# Substitutions in a minibinder against a MarR-type protein from Aureimonas

Target, an HTH marR-type domain-containing protein, possibly a single domain of it: MPHLSKLTPIHIRALVRLDDGHGHMDSVGQEAERLSDAVLVACYELSRMGLVEASSGWRGTVWFRLTARGRTIREVGRT

Starting design, a 67-residue minibinder: QSFEELLEELKNYLKRDLDEDDEEIDIPMAVFITLVKRKSGGGVTRKEFRYYITEFKKLVKKIVKNN

Predicted complex (target, then binder):
């Protein structure tokens, strides 16, 4: 089942929202607590598609960032 | 039933019923905790927490089913 054909406007908003101004190797993404409810749910949906990943940060905070594939998809969506 | 036991119930649902591995459940758990903190404001009863778990299970099932 082609998951990428199901990207919705909120998914695109989430991909853009997770930009932190860094390339993939230096990217930390955005803290979960700073994301809207809709973007949080979209981040989970995108993670199941391989476009978003999470990591633990300082004092157990959770951060979401784009995977390399997620960055590619975001750039395609810009064009 | 303690809050910790209720959280473990949600983790087990994700692993057993939705077939997520241990590392894959970190994201939905983080989403759940963040959403509950926002809704509760400063406190949550066990009844409210169970309700939020029930609603979140429905949401996650729909998301998994659509993949």
């Amino acid at each position: 089942m082609p998951h990428l054909s199901k990207l919705t406007p909120i998914h695109i908003r989430a991909l853009v929202r997770l930009d932190d101004g860094h390339g993939h190797m230096d990217s930390v993404g955005q803290e979960a607590e700073r994301l809207s409810d809709a973007v949080l749910v979209a981040c989970y949906e995108l993670s199941r598609m391989g476009l978003v990943e999470a990591s633990s940060g300082w004092r157990g905070t959770v951060w979401f960032r784009l995977t390399a594939r997620g960055r590619t998809i975001r750039e395609v969506g810009r064009t | 039933q303690s809050f910790e036991e209720l959280l473990e119930e949600l983790k087990n649902y994700l692993k057993r019923d939705l077939d997520e591995d241990d590392e894959e459940i970190d994201i939905p758990m983080a989403v759940f905790i963040t959403l509950v903190k926002r809704k509760s404001g400063g406190g949550v009863t066990r009844k409210e927490f169970r309700y939020y778990i029930t609603e979140f299970k429905k949401l996650v099932k729909k998301i998994v089913k659509n993949n």

The site centred on a target helix carrying Asp37, Leu40, Val41, Tyr44, Glu45 and Arg48, with Glu33 nearby and Ala54, Val62 and Phe64 on neighbouring strands. The binder faced it mainly with its second and third helices.

All structures were computed, and each binding change reflected how a structure prediction model scored the interface, with nothing measured. Each mutant was made from, and compared with, the best design so far, called the working design.

## K37R+R38Q

Predicted affinity fell sharply with K37R+R38Q. In helix 2, binder Lys37 had formed a salt bridge with target Glu33, while binder Arg38 bridged to target Asp37 and hydrogen-bonded to the backbone of target Glu33 and Leu35. The mutant could not be placed reliably. Arginine keeps lysine's charge, whereas glutamine is neutral, so losing Arg38 was the likelier cause.

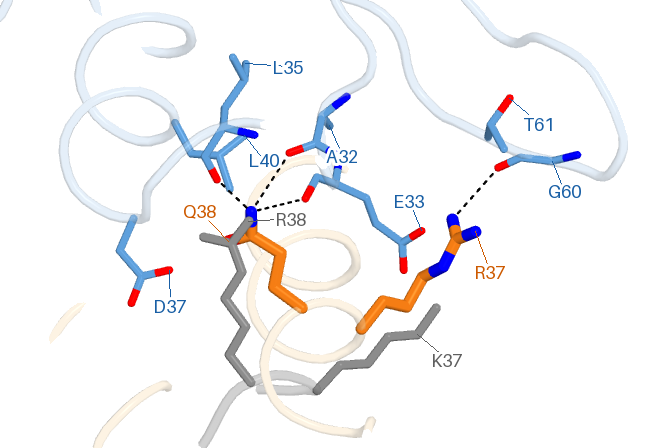
K37R+R38Q near target Glu33, Leu35 and Asp37, with old side chains gray, new ones orange and target residues blue. Here and below, any dashes link polar atoms that lie close in one sampled model; some don't hold up in repeat predictions, and the text doesn't count them.

## E20L+I27V

Computed binding went up with E20L+I27V, which became the working design. The binder's loop residue Glu20 had bonded to target Tyr44 and Arg48, which Leu20 only grazed, and binder Glu24 took over the Arg48 salt bridge. In helix 2, Val27 kept isoleucine's contacts with target Tyr44 and Phe64 but gave up Ser47, Glu53 and Ala54. Valine may have fitted the aromatic pair more comfortably, though neither substitution was tested alone.

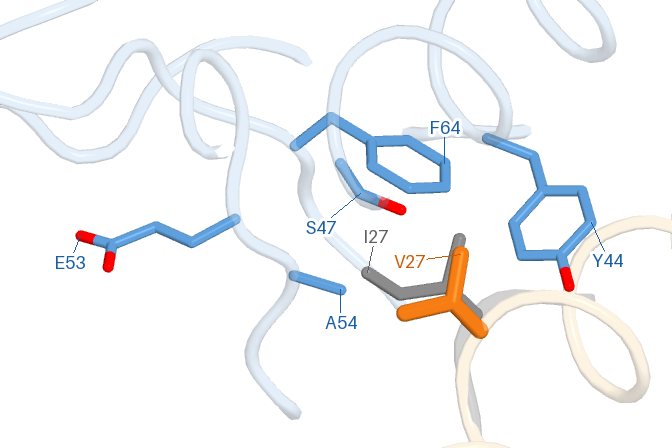
I27V among target Tyr44, Ser47, Glu53, Ala54 and Phe64.

## L20Y+K37Y

L20Y+K37Y was expected to hurt badly. Binder Leu20 had made little contact, but Lys37 had paired with target Glu33, and tyrosine has no positive charge to offer. With the mutant's placement uncertain, that lost pairing was only a plausible explanation.

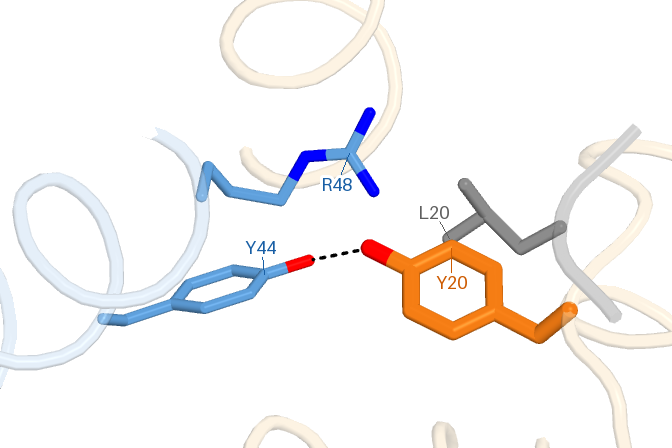
L20Y near target Tyr44 and Arg48.

## E24L+V64A

Predicted affinity was lower for E24L+V64A. In helix 2, Leu24 replaced the salt bridge to target Arg48 with a faint touch on Ser47. Binder position 64, in helix 3, was marginal before and after. Binder Val27 and Ala30 gained strand contacts, while Thr34 and Leu59 lost contact with target Ala32 and Val41. Those losses and the missing bridge may have outweighed the gains.

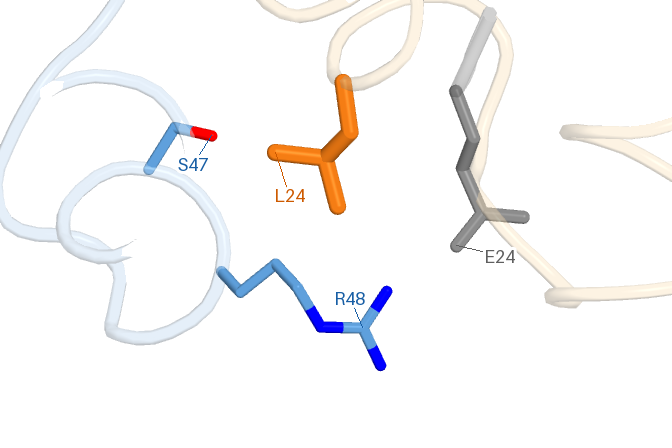
E24L beside target Ser47 and Arg48.

## V27A+V31L

The V27A+V31L mutant was far inferior by the score. Binder Ala27 still met target Tyr44 but no longer reached Phe64. One helical turn along, Leu31 kept valine's contact with target Leu40 and added Tyr44, while binder Leu35 lost Leu40. Extra bulk at 31 apparently could not compensate for less at 27.

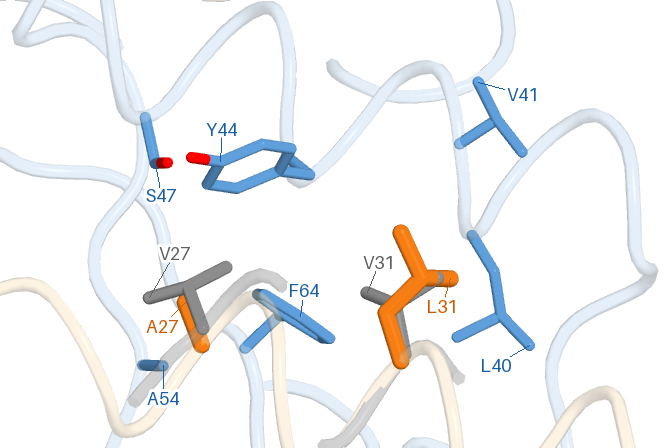
V27A+V31L with target Leu40, Tyr44 and Phe64.

## V27Y+L35H

With V27Y+L35H, computed binding dropped steeply, and no dependable binding arrangement emerged. Binder Val27 had nestled against target Tyr44 and Phe64, where another ring may have been too large. Binder Leu35 had rested against target Asp37 and Leu40, and histidine would make that contact more polar.

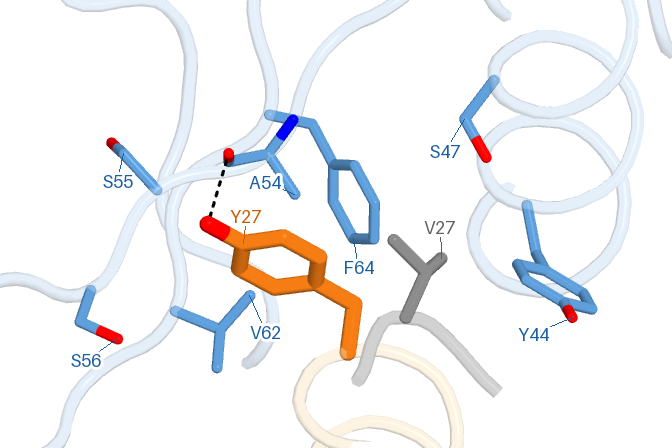
V27Y among target Tyr44, Ser47, Ala54 and Phe64.

## L20D+V27Q

Predicted affinity was much lower after L20D+V27Q. Binder Asp20 lost even leucine's light contacts. Gln27 lay against target Ser47, Ala54 and Phe64 but left Tyr44, and binder Glu24 lost its bridge to Arg48. An amide was probably a poor match for this largely nonpolar spot.

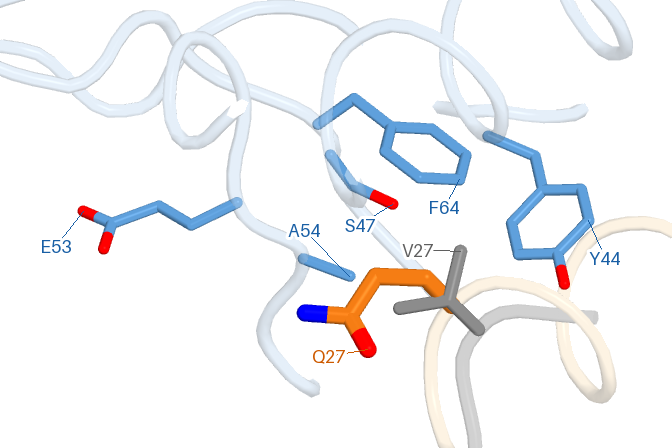
V27Q with target Tyr44, Ser47, Ala54 and Phe64.

## I63H+N67E

I63H+N67E brought a large fall in predicted affinity. In helix 3, His63 kept isoleucine's contacts with target Tyr44 and Glu45 and added a hydrogen bond to Glu45. The binder's last residue, previously loosely engaged, gained a salt bridge to target Arg48. New polar bonds need not pay for the water they displace, and isoleucine's hydrophobic surface may have been worth more.

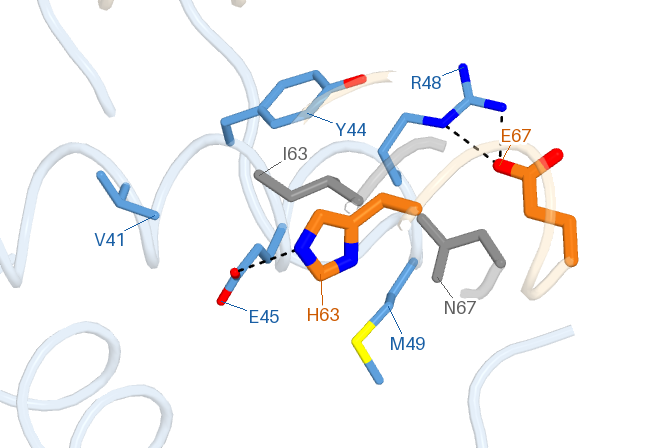
I63H+N67E facing target Tyr44, Glu45 and Arg48.

## N66Q+N67Q

Computed binding was essentially unchanged by N66Q+N67Q, so the working design stayed. Binder Gln66 lost asparagine's slight contact with target Lys6, while Gln67 formed hydrogen bonds to target Arg48 and the Glu45 backbone. Such bonds at an exposed chain end probably counted for little.

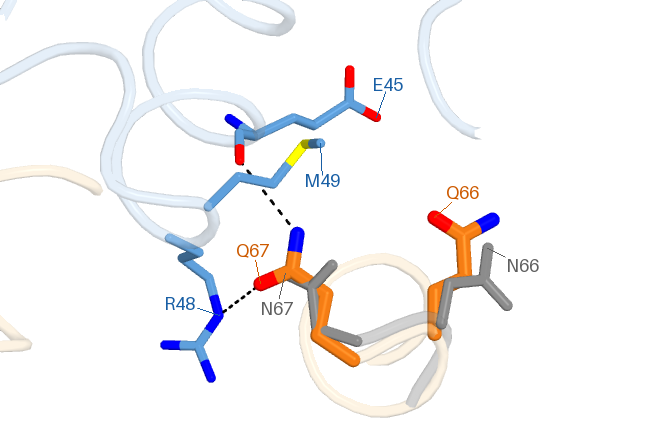
N66Q+N67Q near target Glu45, Arg48 and Met49.

## P28V+I63F

P28V+I63F was expected to hurt severely, and the model could not settle on a placement. Binder Pro28, in helix 2, and Ile63 had both leaned against target Tyr44, with Ile63 also meeting Glu45. A rigid phenyl ring might have crowded this spot, although either substitution could have been responsible.

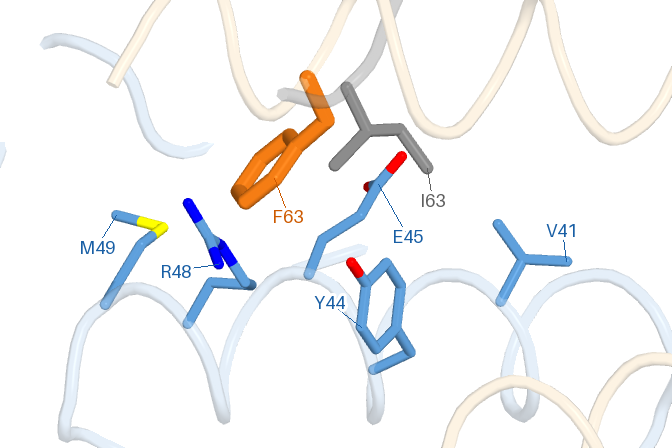
I63F beside target Tyr44, Glu45 and Arg48.

## A30M+L59I

A30M+L59I scored about level with the working design and was not kept. In helix 2, Met30 touched target Val62 as alanine had, while in helix 3, Ile59 drew back from target Val41. Binder Glu24 also lost its bridge to Arg48, suggesting that this bridge was not always essential.

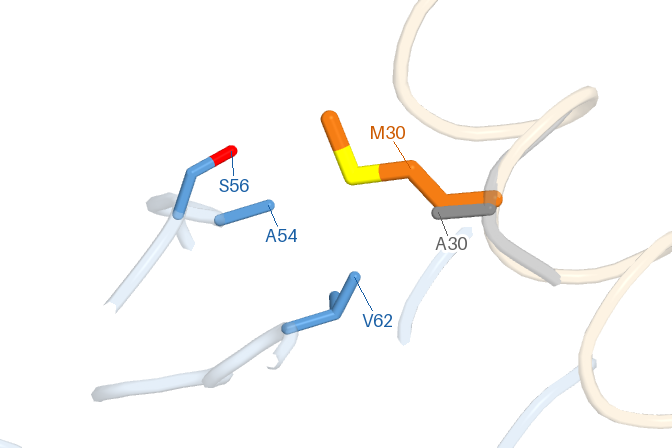
A30M near target Ala54, Ser56 and Val62.

## V27A+T34R

Predicted affinity plunged with V27A+T34R. Binder Ala27 again failed to reach target Phe64. In helix 2, Arg34 kept threonine's contact with target Leu40, lost Ala32 and gained a salt bridge to Glu33. Both V27A mutants had now fared badly, pointing toward the undersized residue at 27 without clearing Arg34.

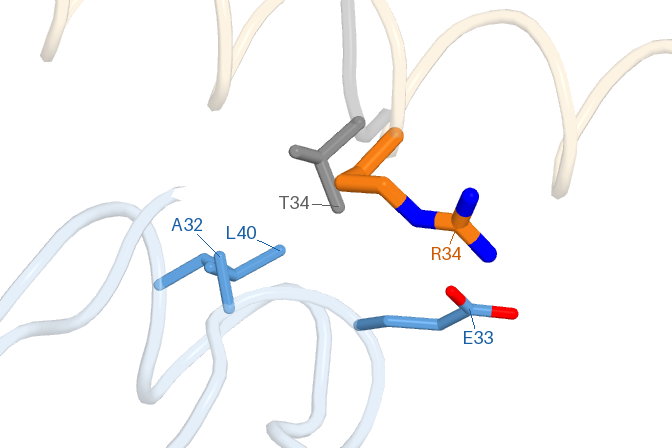
T34R beside target Ala32, Glu33 and Leu40.

## P28S+N67K

Computed binding went far down for P28S+N67K. Binder Ser28 kept proline's contact with target Tyr44 and added a hydrogen bond, but neighbouring Val27 shifted from target Phe64 to Ala54. Lys67 lost asparagine's light contacts, perhaps repelled by target Arg48. Serine may also have covered the tyrosine ring less well than proline.

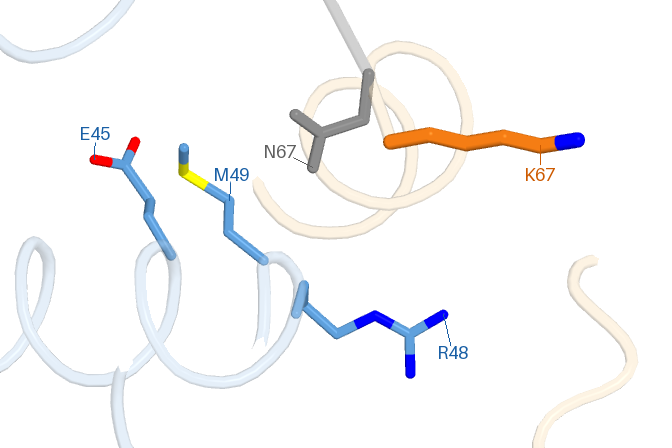
N67K near target Glu45, Arg48 and Met49.

## P28V+V31I

Predicted affinity held roughly steady with P28V+V31I, and the working design was retained. Binder Val28 met target Tyr44 as proline had. Ile31 extended from target Leu40 to Tyr44 and Phe64, apparently taking over as binder Val27 left both rings. Since valine was tolerated at 28 here, I63F became the stronger suspect in the P28V+I63F result.

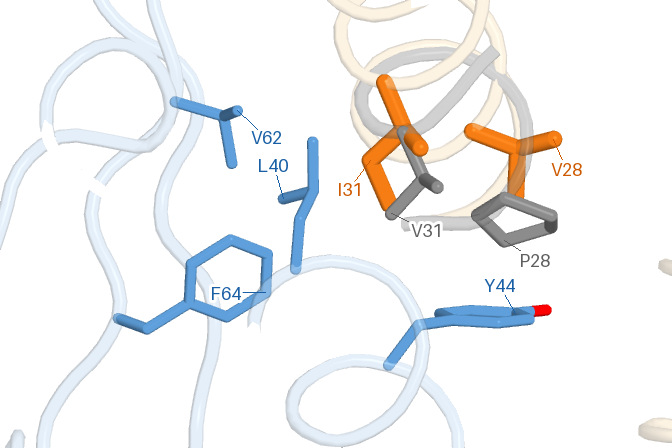
P28V+V31I with target Leu40, Tyr44 and Phe64.

## V27Y+K37Y

By the score, V27Y+K37Y was greatly inferior, and its position on the target was unresolved. It put a bulky ring where binder Val27 had met target Tyr44 and Phe64, and removed the charge that paired with target Glu33. Each substitution had already appeared in a poor mutant, so their effects remained entangled.

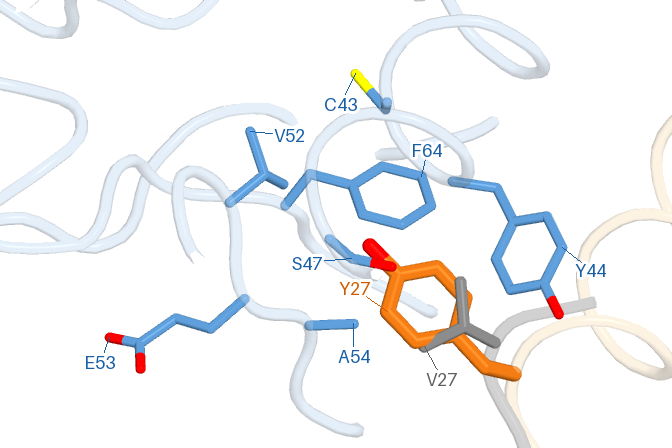
V27Y among target Tyr44, Ser47, Ala54 and Phe64.

## E24R+V27R

A heavy loss of predicted affinity followed E24R+V27R, with no trustworthy model of the complex. Binder Glu24 had attracted target Arg48, which arginine would be expected to repel. Arg27 would also bring a long, charged side chain to the aromatic patch that valine had covered.

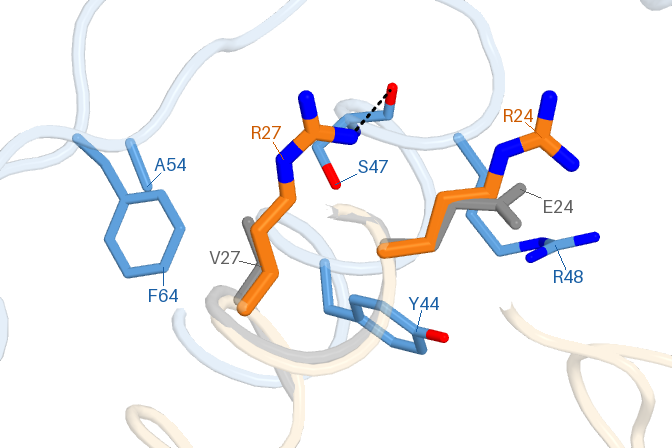
E24R+V27R facing target Tyr44, Arg48 and Phe64.

## A30G+T34I

Predicted affinity rose with A30G+T34I, making it the new working design. Binder Gly30 kept only a trace of alanine's contact with target Val62. Ile34 held threonine's contacts with target Ala32 and Leu40 and added Glu33. Isoleucine keeps threonine's branching but replaces its hydroxyl with hydrocarbon, which plausibly suited this patch, although glycine's share was unknown. Elsewhere, binder Val27 gained target Ala54 and Asn67 gained Met49, while Val60 left Tyr44 and Arg38 lost a hydrogen bond to the Ala32 backbone.

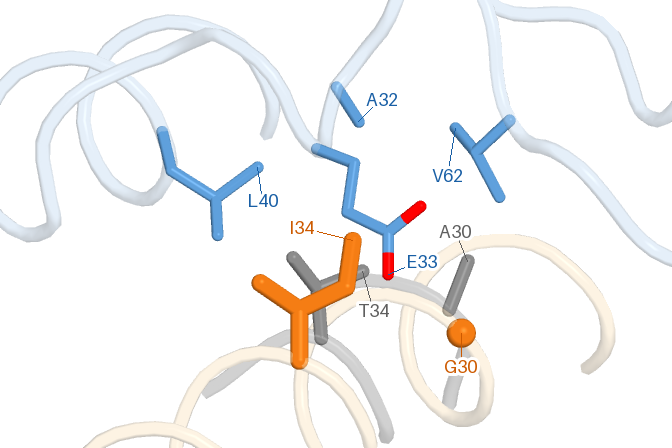
A30G+T34I with target Ala32, Glu33, Leu40 and Val62.

## P28S+I34L

P28S+I34L left predicted affinity much lower. Binder Leu34 met the same target residues as isoleucine, namely Ala32, Glu33 and Leu40. As before, Ser28 hydrogen-bonded to target Tyr44 and binder Val27 lost Phe64. The repetition cast suspicion on serine, though leucine's different shape could also have mattered.

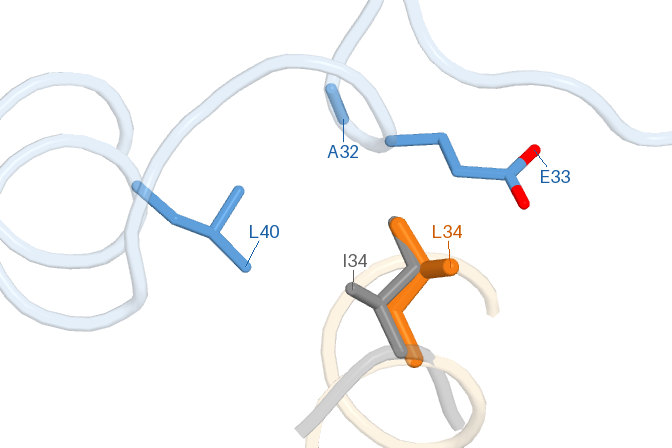
I34L beside target Ala32, Glu33 and Leu40.

## R16E+V31I

R16E+V31I made no clear difference to computed binding and was not carried forward. Binder position 16, in helix 1, had no lasting target contact with either charge. Ile31 again added target Tyr44 and Phe64 to valine's contact with Leu40, and again the wider reach came with no evident benefit.

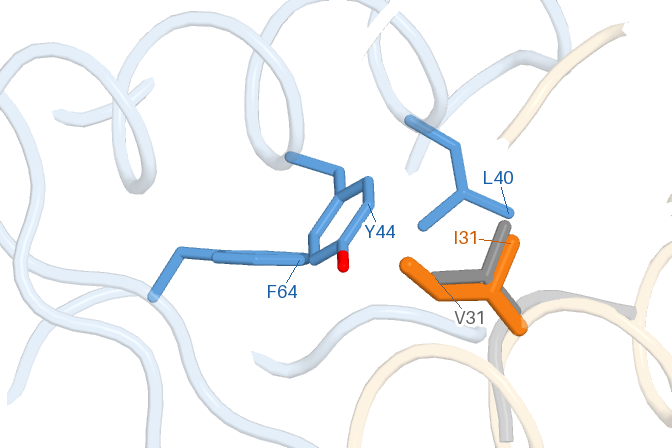
V31I with target Leu40, Tyr44 and Phe64.

## The final design

The best design overall carried E20L+I27V+A30G+T34I. Its predicted affinity was far higher than that of the starting design, and its interface was modelled with confidence.

Final sequence: QSFEELLEELKNYLKRDLDLDDEEIDVPMGVFIILVKRKSGGGVTRKEFRYYITEFKKLVKKIVKNN

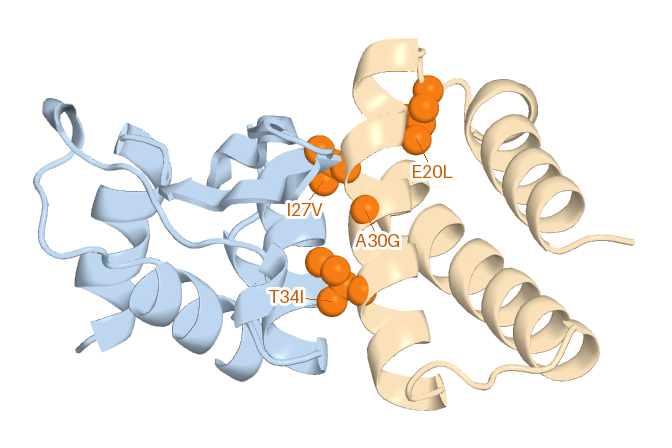
The final complex, with the target pale blue, the binder pale orange and the side chains that differ from the start as orange spheres.

## What the predictions favored

Because substitutions came in pairs, these preferences were inferences. The predictions favored compact hydrophobic side chains around target Leu40, Tyr44 and Phe64. That meant valine at binder position 27, proline at 28, valine or isoleucine at 31, isoleucine at 34 and 63, and leucine at 35. Valine at 28 was tolerated alongside Ile31.

Around this core, they favored complementary charges: binder Lys37 for target Glu33, Arg38 for target Asp37 and the nearby backbone, and, less strictly, Glu24 for target Arg48. Binder positions 16, 30, 59 and 66 accepted changes, as did 67 when it stayed neutral.

The choices to avoid were alanine, tyrosine, glutamine or arginine at 27, serine at 28, a ring at 63, and loss of positive charge at 37 or 38, all seen only in much poorer mutants. Extra hydrogen bonds or salt bridges did not rescue predicted binding when the hydrophobic core was altered in these ways.